# Editing a nanobody against a PaaI family thioesterase

The target was a PaaI family thioesterase from Vallitalea, possibly a single domain of the protein.

Target sequence: MDMKNVVLKDDYIEARIDITDFYDQSYGIVHGGLTITFAETLAGLGSKNILDEDYMAVGQNITANHLRPKKIGGFLQGIGRLIHRGKRTHLWTIEIKDEKNKLISIVNVTNAIMELYSIKLEKGEK

Starting nanobody: QVQLQESGGGLVQAGGSLRLSCAASGTIGSILYSGWYRQAPGKERELVASIFLSGFTDYADSVKGRFTISRDNAKNTVYLQMNSLKPEDTAVYYCAVITLSVGSTLKLDLYWGQGTQVTVSS

Modelled complex:
Amino acid sequence: MDMKNVVLKDDYIEARIDITDFYDQSYGIVHGGLTITFAETLAGLGSKNILDEDYMAVGQNITANHLRPKKIGGFLQGIGRLIHRGKRTHLWTIEIKDEKNKLISIVNVTNAIMELYSIKLEKGEK
Amino acid sequence: QVQLQESGGGLVQAGGSLRLSCAASGTIGSILYSGWYRQAPGKERELVASIFLSGFTDYADSVKGRFTISRDNAKNTVYLQMNSLKPEDTAVYYCAVITLSVGSTLKLDLYWGQGTQVTVSS
């Protein structure tokens, strides 16, 4: 499944994955895991886009509300918004919608922000 | 091209324990999700436990407190520790992973293992 139509801004990310190529029961069974995985990926990309090279984002927590089952076929659209941009924490809200623009899930992803520079100082590097 | 190999299944008495392993090999991108699923005869395959890249875990209500999912990222292996086993846990257990790979686009792929039989006798 390719991630398509990627839009990436400082406080916003969106992408789509087509699931028509996987039109079988496997996606019906695993759709909750796929939905959360897609959302976590978008939040990671969103945080990476706004961090400078001295920092990284590490997934810390996820909460998900599954509102509708995803029917076989079509695509998933992920729409992520940065709700909180702190020194140590980013909070992303990811809406997952189907091809009919119906809300399938809302996923909140908390990323912990870590400074890479402190690792170098600990090792005695200059 | 990821291959998943489950191991650790078998026959066990009720109240016993088993530890399942699922080793990933081949052209492994980044593993974003690992899950254990099970299928009893005549029933649909159902989620047992999931572990996400963040370390977040989720469990079916029927196994909470008895089963623990974990992973060893260095070995590309996910585990399911199954304690206090009951006859109703009898099923074929499958691992599933979702990977991210980078090419001309970002790509998510779902892989399944072939399954390992768990039989819990009363």
């Amino acid at each position: 499944m390719d991630m398509k139509n990627v839009v990436l801004k400082d406080d916003y990310i969106e992408a789509r994955i087509d699931i028509t190529d996987f039109y079988d029961q496997s996606y019906g069974i695993v759709h909750g895991g796929l939905t959360i995985t897609f959302a976590e990926t978008l939040a990671g990309l969103g945080s990476k886009n706004i961090l400078d090279e001295d920092y990284m984002a590490v997934g810390q927590n996820i909460t998900a509300n599954h509102l509708r089952p995803k029917k076989i076929g079509g695509f998933l659209q992920g729409i992520g918004r940065l709700i909180h941009r702190g020194k140590r924490t980013h909070l992303w809200t990811i809406e997952i919608k189907d091809e009919k623009n119906k809300l399938i899930s809302i996923v909140n992803v908390t990323n912990a922000i870590m400074e890479l520079y402190s690792i170098k100082l600990e090792k005695g590097e200059k | 091209q990821v291959q998943l190999q489950e191991s650790g299944g078998g026959l066990v008495q009720a109240g016993g324990s088993l530890r399942l392993s699922c080793a990933a090999s081949g052209t492994i991108g980044s593993i974003l999700y690992s899950g254990w699923y099970r299928q009893a005869p005549g029933k649909e395959r159902e989620l047992v436990a999931s572990i996400f890249l963040s370390g977040f875990t989720d469990y079916a209500d029927s196994v909470k407190g008895r089963f623990t999912i974990s992973r060893d990222n260095a070995k590309n292996t996910v585990y399911l520790q199954m304690n206090s086993l009951k006859p109703e846990d009898t099923a074929v257990y499958y691992c599933a992973v979702i990977t991210l790979s980078v090419g001309s686009t970002l790509k998510l792929d779902l892989y399944w293992g072939q399954g390992t039989q768990v039989t819990v006798s009363s």

The site centred on the target's helical G33–L45 stretch, flanked by residues around I29, the G59–I62 strand and the N-terminal M1–M3. Numbering is sequential along each chain, not by an antibody scheme. All structures and outcomes here are unverified predictions from a model, not measurements.

Each mutant was made from, and compared with, the best nanobody so far, called the reference.

## 1. F52E+K107H

F52E+K107H was predicted to impair binding severely, leaving no reliable pose. In CDR2, F52 had packed on target G33 and I36, while K107 in CDR3 only grazed the N-terminus. Glutamate may have suited that nonpolar patch poorly, especially near target E40.

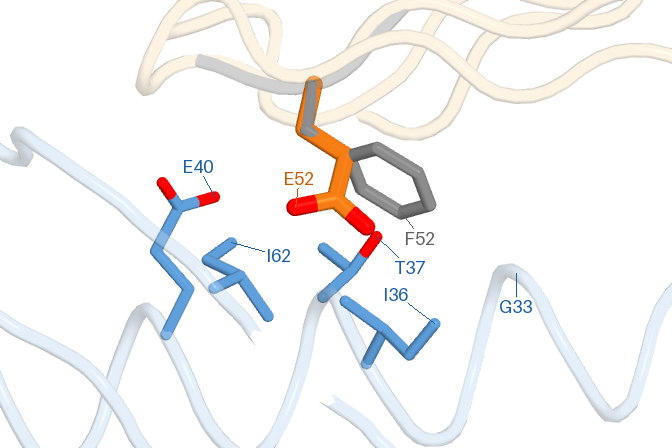
F52E near target G33, I36 and E40, with the old side chain gray, the new one orange and target residues blue, laid onto the reference pose. Here and below, any dashes link polar atoms that lie close in one sampled model; the text goes by what most predictions agree on, which may be fewer bonds.

## 2. F52S+L110F

The modelled interface after F52S+L110F was plausibly far less stable, and the nanobody could not be placed with confidence. Serine was perhaps too small to cover target G33 and I36, and phenylalanine may have crowded target V30, where L110 of CDR3 had rested.

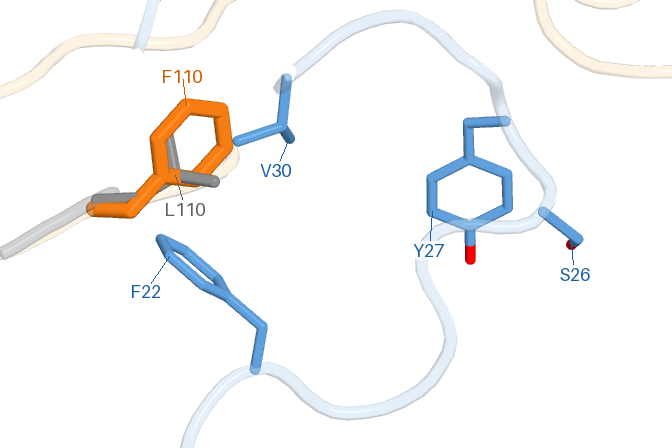
L110F beside target F22, S26, Y27 and V30.

## 3. F52I+L110Y

The predicted grip of F52I+L110Y loosened sharply, with no dependable pose. Isoleucine kept position 52 hydrophobic but swapped a flat ring for a branched chain, while tyrosine added bulk near target V30. Either shape change could have been responsible.

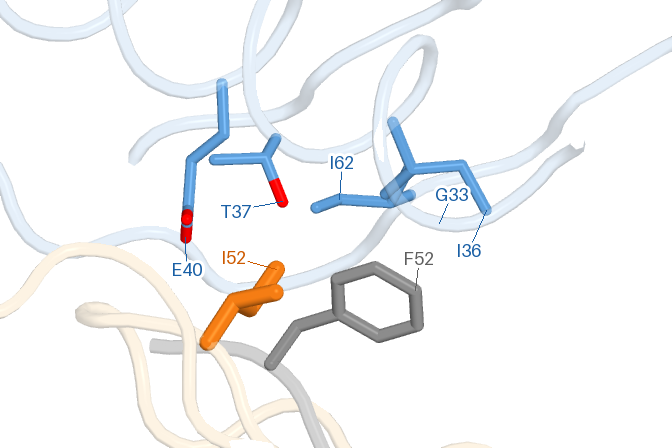
F52I beside target G33, I36 and T37.

## 4. I98S+L108V

I98S+L108V was expected to weaken binding greatly, and its placement was uncertain. In CDR3, I98 had packed on target L34 and T37. L108 had packed on target M1 and I17 and made a backbone hydrogen bond to M1. Shrinking both likely left hydrophobic surface uncovered.

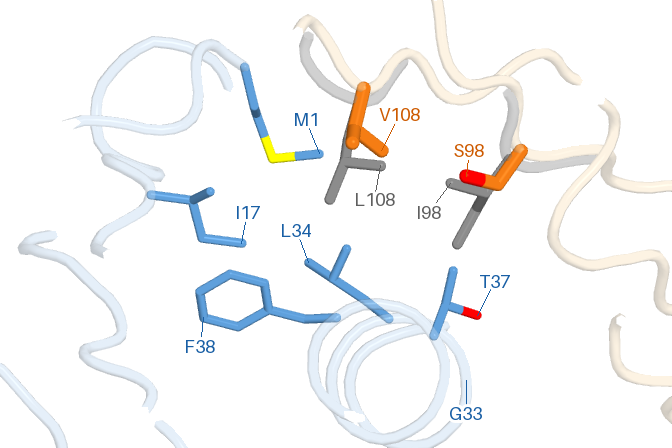
I98S+L108V near target M1, I17, L34 and T37, laid onto the reference pose.

## 5. L100A+L106S

After L100A+L106S the computed interface was plausibly much less stable, with no convincing arrangement. L100 had only brushed target T41, but L106 had packed on target M3 and L45 and paired its backbone with M3. Serine could offer the same backbone bond but little of the packing.

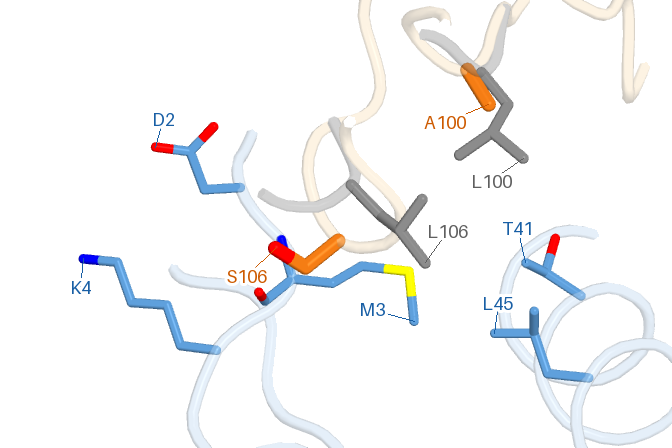
L100A+L106S near target M3, T41 and L45, laid onto the reference pose.

## 6. L32Y+L110P

The modelled grip of L32Y+L110P loosened greatly, and no trustworthy pose emerged. L32 in CDR1 had lain against target T37, where a rigid ring might not fit. Proline at 110 removed a backbone NH and may have distorted CDR3 near target V30.

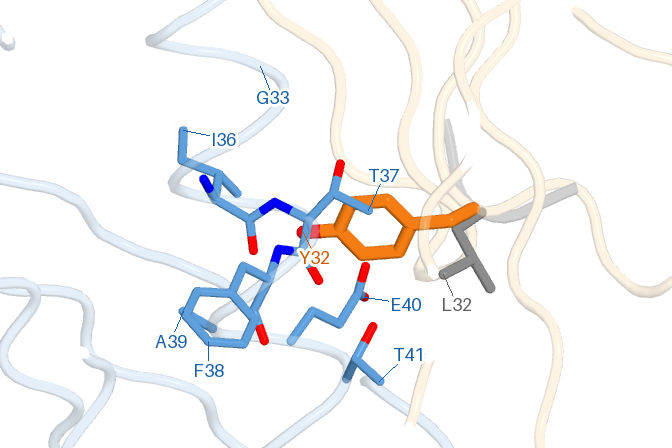
L32Y near target T37, E40 and T41, laid onto the reference pose.

## 7. F52R+L106I

F52R+L106I was predicted to impair binding. R52 packed on target I36, hydrogen-bonded to T37 and formed a salt bridge with E40, but no longer covered G33. I106 kept leucine's contacts, and binder L108 gained target F38.

However, binder Y33 and Y37 lost their packing on target T37 and V30, respectively, and binder S54 lost its backbone bond to target E40. The gains apparently did not repay these losses.

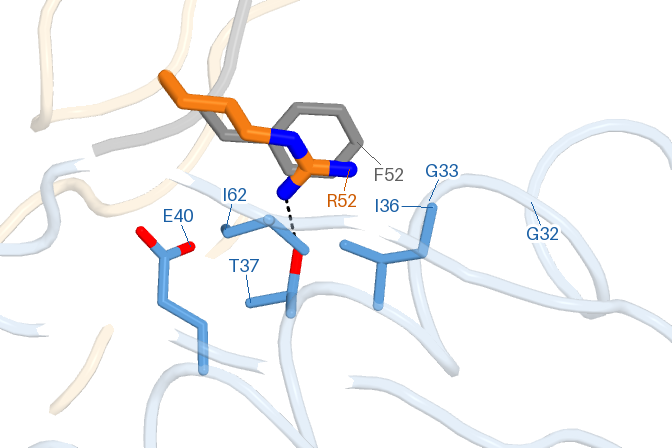
F52R beside target G33, I36, T37 and E40.

## 8. F56S+T57I

The modelled interface after F56S+T57I was plausibly far weaker, its geometry unresolved. F56 in CDR2 had packed on target I62, whereas T57 had no lasting contact. Serine may have been too small and polar to hold that strand.

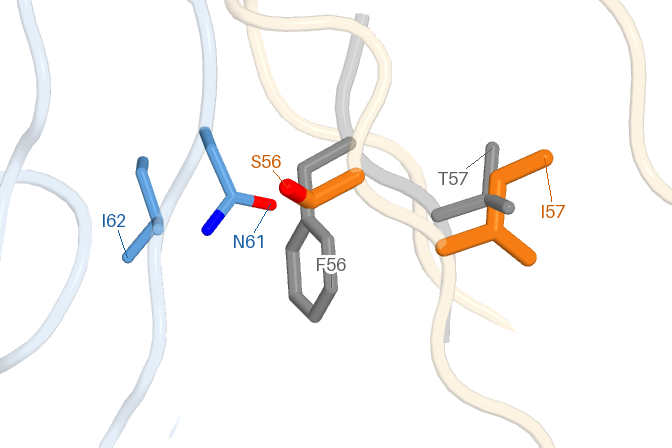
F56S+T57I beside target N61 and I62.

## 9. L32R+F56I

The predicted grip of L32R+F56I tightened, and this mutant became the reference. R32 still packed on target T37, presumably through its aliphatic stem, and I56 packed on target N61 where phenylalanine had met I62.

In CDR3, D109 gained a hydrogen bond to the backbone of target M1, and L108 traded packing on M1 for target F38. These indirect changes may have helped, but neither edit could be credited alone.

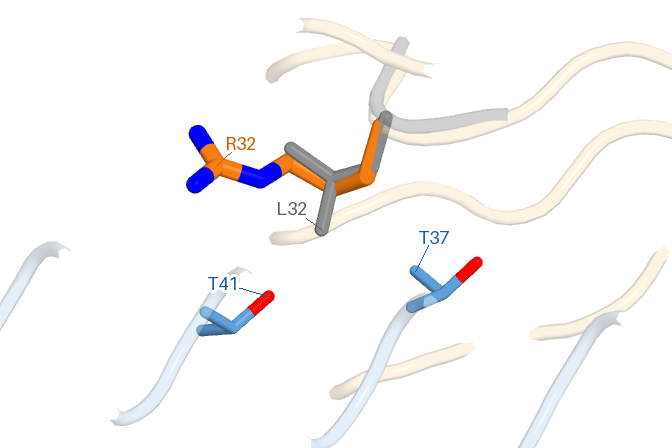
L32R beside target T37 and T41.

## 10. Y33E+I98L

Y33E+I98L was expected to damage binding badly, leaving the pose in doubt. Y33 in CDR1 had covered target I29, G33 and T37, with binder I98 alongside on I29, L34 and T37. A charge in this largely nonpolar cluster was likely costly, though leucine's different branching could also have mattered.

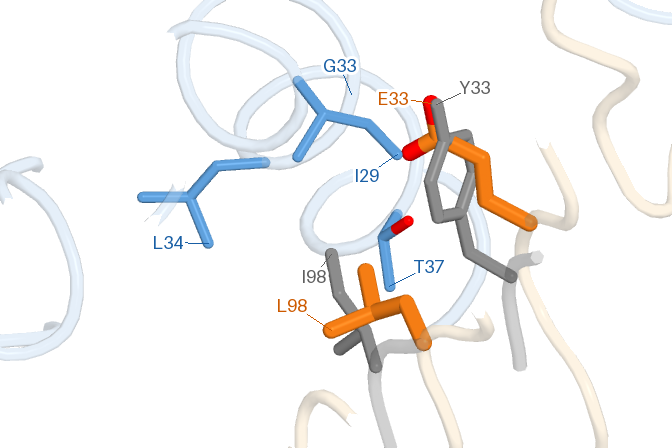
Y33E+I98L beside target I29, G33, L34 and T37.

## 11. Y33V+L108S

With Y33V+L108S the computed interface was plausibly much less stable, and no credible placement was found. Valine presumably lacked tyrosine's reach across the target helix, while serine gave up the leucine that had packed on target M3 and F38.

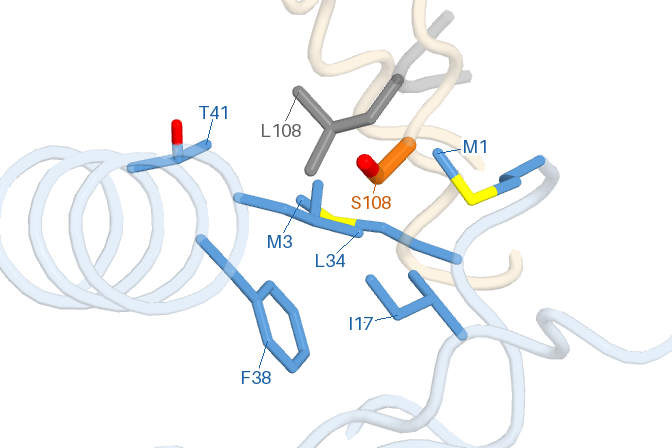
L108S near target M1, M3 and F38, laid onto the reference pose.

## 12. V102L+L106I

The computed grip of V102L+L106I tightened, making it the new reference. V102 in CDR3 had made no steady contact, and the longer leucine just reached target L45 and K48. I106 preserved the backbone bond to target M3 and the packing on M3 and L45, while binder T105 lost its hydrogen bond to target D2. These small changes did not clearly explain the gain.

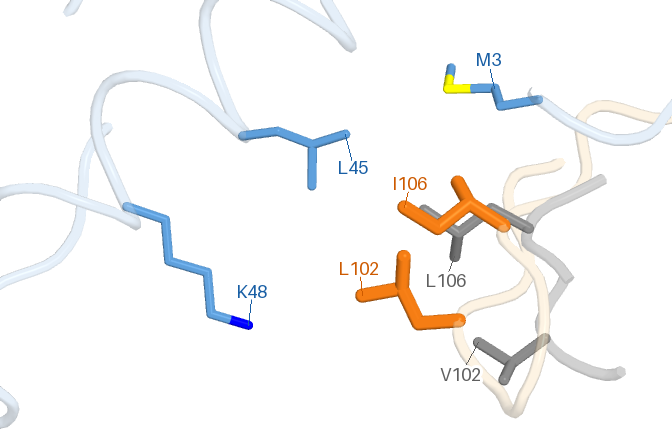
V102L+L106I beside target M3, L45 and K48.

## 13. S54Y+I106T

S54Y+I106T was predicted to impair binding heavily, and the nanobody adopted a different pose. S54 in CDR2 had sat against target G59, but tyrosine only skimmed the target helix from I36 to T41. T106 left target M3 and L45 for a backbone hydrogen bond to Q60. Bulk at 54, reduced hydrophobicity at 106, or both may have dislodged it.

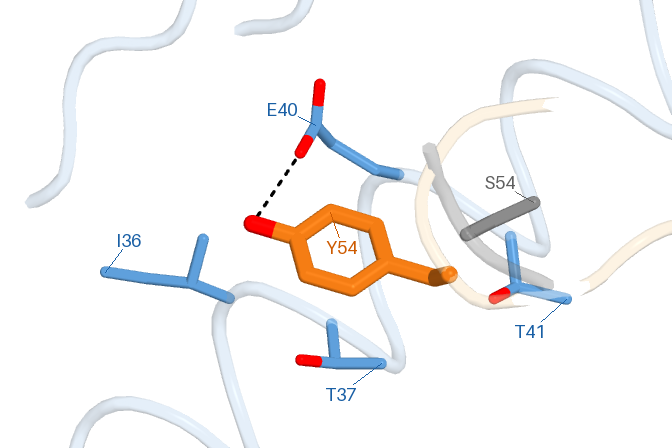
S54Y beside target I36, T37, E40 and T41, with the reference laid onto the mutant's pose.

## 14. Y33N+L53K

The modelled interface after Y33N+L53K was plausibly less stable, and the pose shifted. N33 kept only target T37 of tyrosine's three partners, K53 lost leucine's faint contact with target E40, and binder S54 left target G59.

Binder R32 gained a salt bridge to target E40, and framework E44 and R45 reached target I29 and Y27, respectively. This apparently did not compensate for the lost packing.

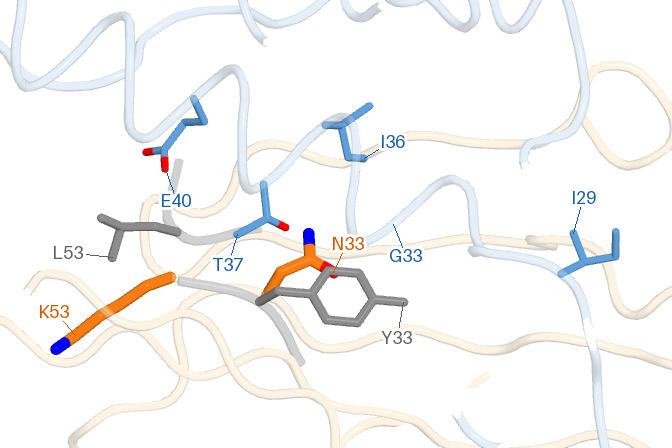
Y33N+L53K beside target I29, G33, T37 and E40.

## 15. S54F+I56V

The predicted grip of S54F+I56V loosened drastically, with no well-defined pose. A ring at 54 again seemed too large for the space by target G59, and valine shortened a side chain that had packed on target N61 and I62.

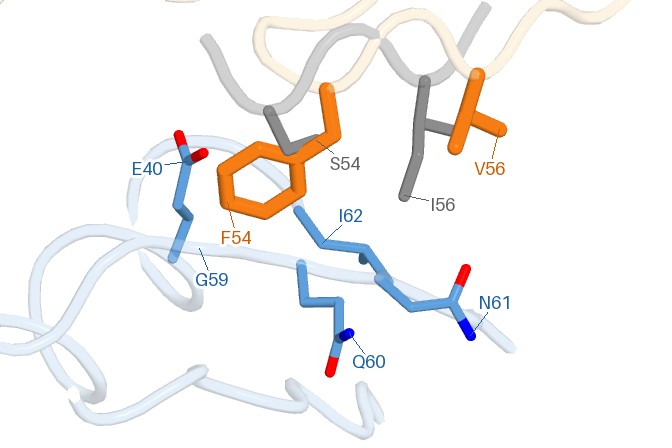
S54F+I56V beside target E40, G59, N61 and I62.

## 16. L53A+D58E

L53A+D58E was predicted to improve binding and became the reference. Both CDR2 residues were peripheral: A53 grazed target E40 as leucine had, and E58 just reached target I36, where aspartate had no steady contact.

The larger changes were nearby. Binder R32 exchanged packing on target T37 for a salt bridge with E40, and binder S54 gained a hydrogen bond to that same glutamate. Trimming position 53 may have made room, although the edits were not separated.

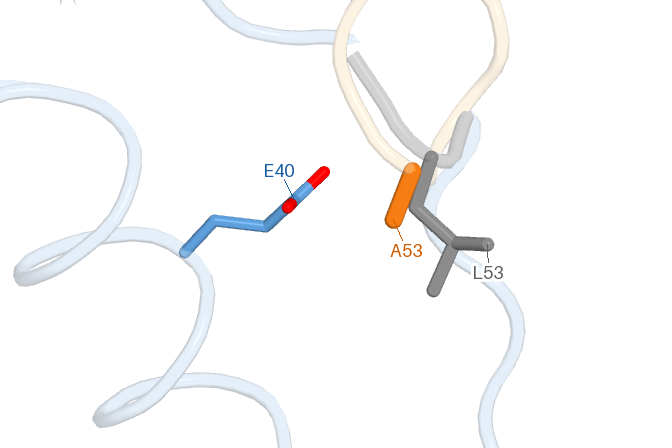
L53A beside target E40.

## 17. F52L+T105I

The computed interface after F52L+T105I was plausibly about as stable as before, and the reference was kept. L52 held target I36 and exchanged G33 for I62, while I105 packed on target D2, which threonine had only brushed. Binder S54 lost its hydrogen bonds to target E40, and binder L108 lost target M3. Gains and losses seemed to cancel.

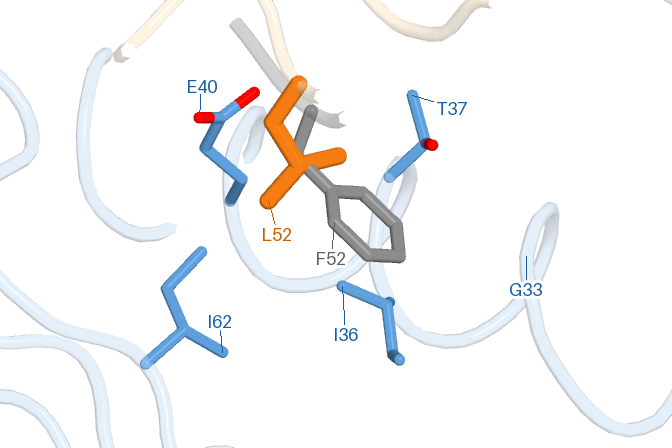
F52L beside target G33, I36 and I62.

## 18. E58D+I106L

The modelled grip of E58D+I106L, which restored two starting residues, loosened greatly. D58 lost the light contact with target I36, while L106 kept the same backbone bond and packing at target M3 and L45. The contacts did not explain so large a drop.

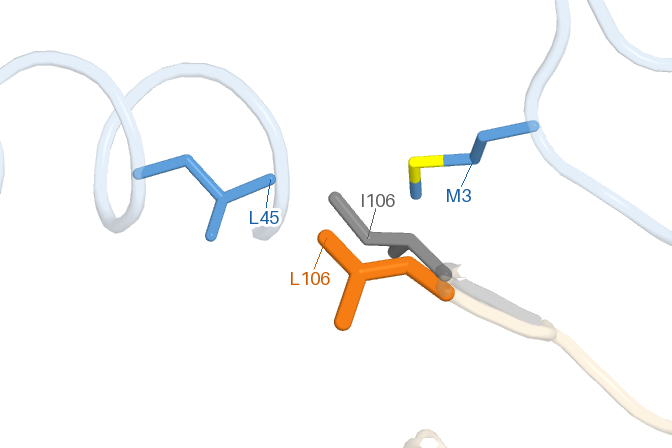
I106L beside target M3 and L45.

## The final design and what the target wants

Mutant 16 was the best overall, carrying L32R+L53A+F56I+D58E+V102L+L106I. Its interface was modelled with confidence, and its predicted binding was far better than at the start.

Final nanobody: QVQLQESGGGLVQAGGSLRLSCAASGTIGSIRYSGWYRQAPGKERELVASIFASGITEYADSVKGRFTISRDNAKNTVYLQMNSLKPEDTAVYYCAVITLSLGSTIKLDLYWGQGTQVTVSS

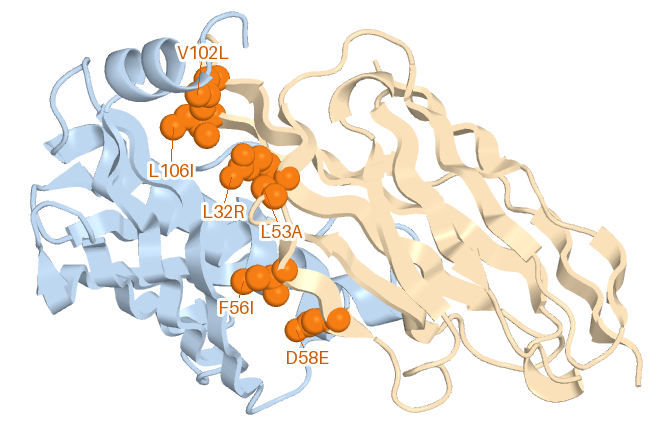
The final complex, with the target pale blue, the nanobody pale orange and side chains that differ from the start as orange spheres.

Because edits came in pairs, the preferences at single positions are inferences. The predictions favored hydrophobic cover over target I29 and G33–T37, supplied by binder Y33, I98 and F52, with leucine apparently tolerated at 52. Target E40 suited polar partners, namely binder R32 and a small S54, with a compact alanine next door at 53. Isoleucine at binder position 56 served the target strand at N61.

In CDR3, the predictions favored I106 and L108, which combined backbone bonds to target M3 and M1 with packing on M3, L45 and F38. Binder D109 also bonded to target M1, while binder L110 and framework Y37, R45 and W112 covered the target's F22–I29 region. The peripheral binder residues E58 and L102 were worth keeping, though their roles were unclear.

The predictions argued against rings at binder position 54, rings or proline at 110, replacing Y33, and small or polar residues at 52, 56, 98, 106 and 108. A new salt bridge was not enough when the surrounding packing was lost.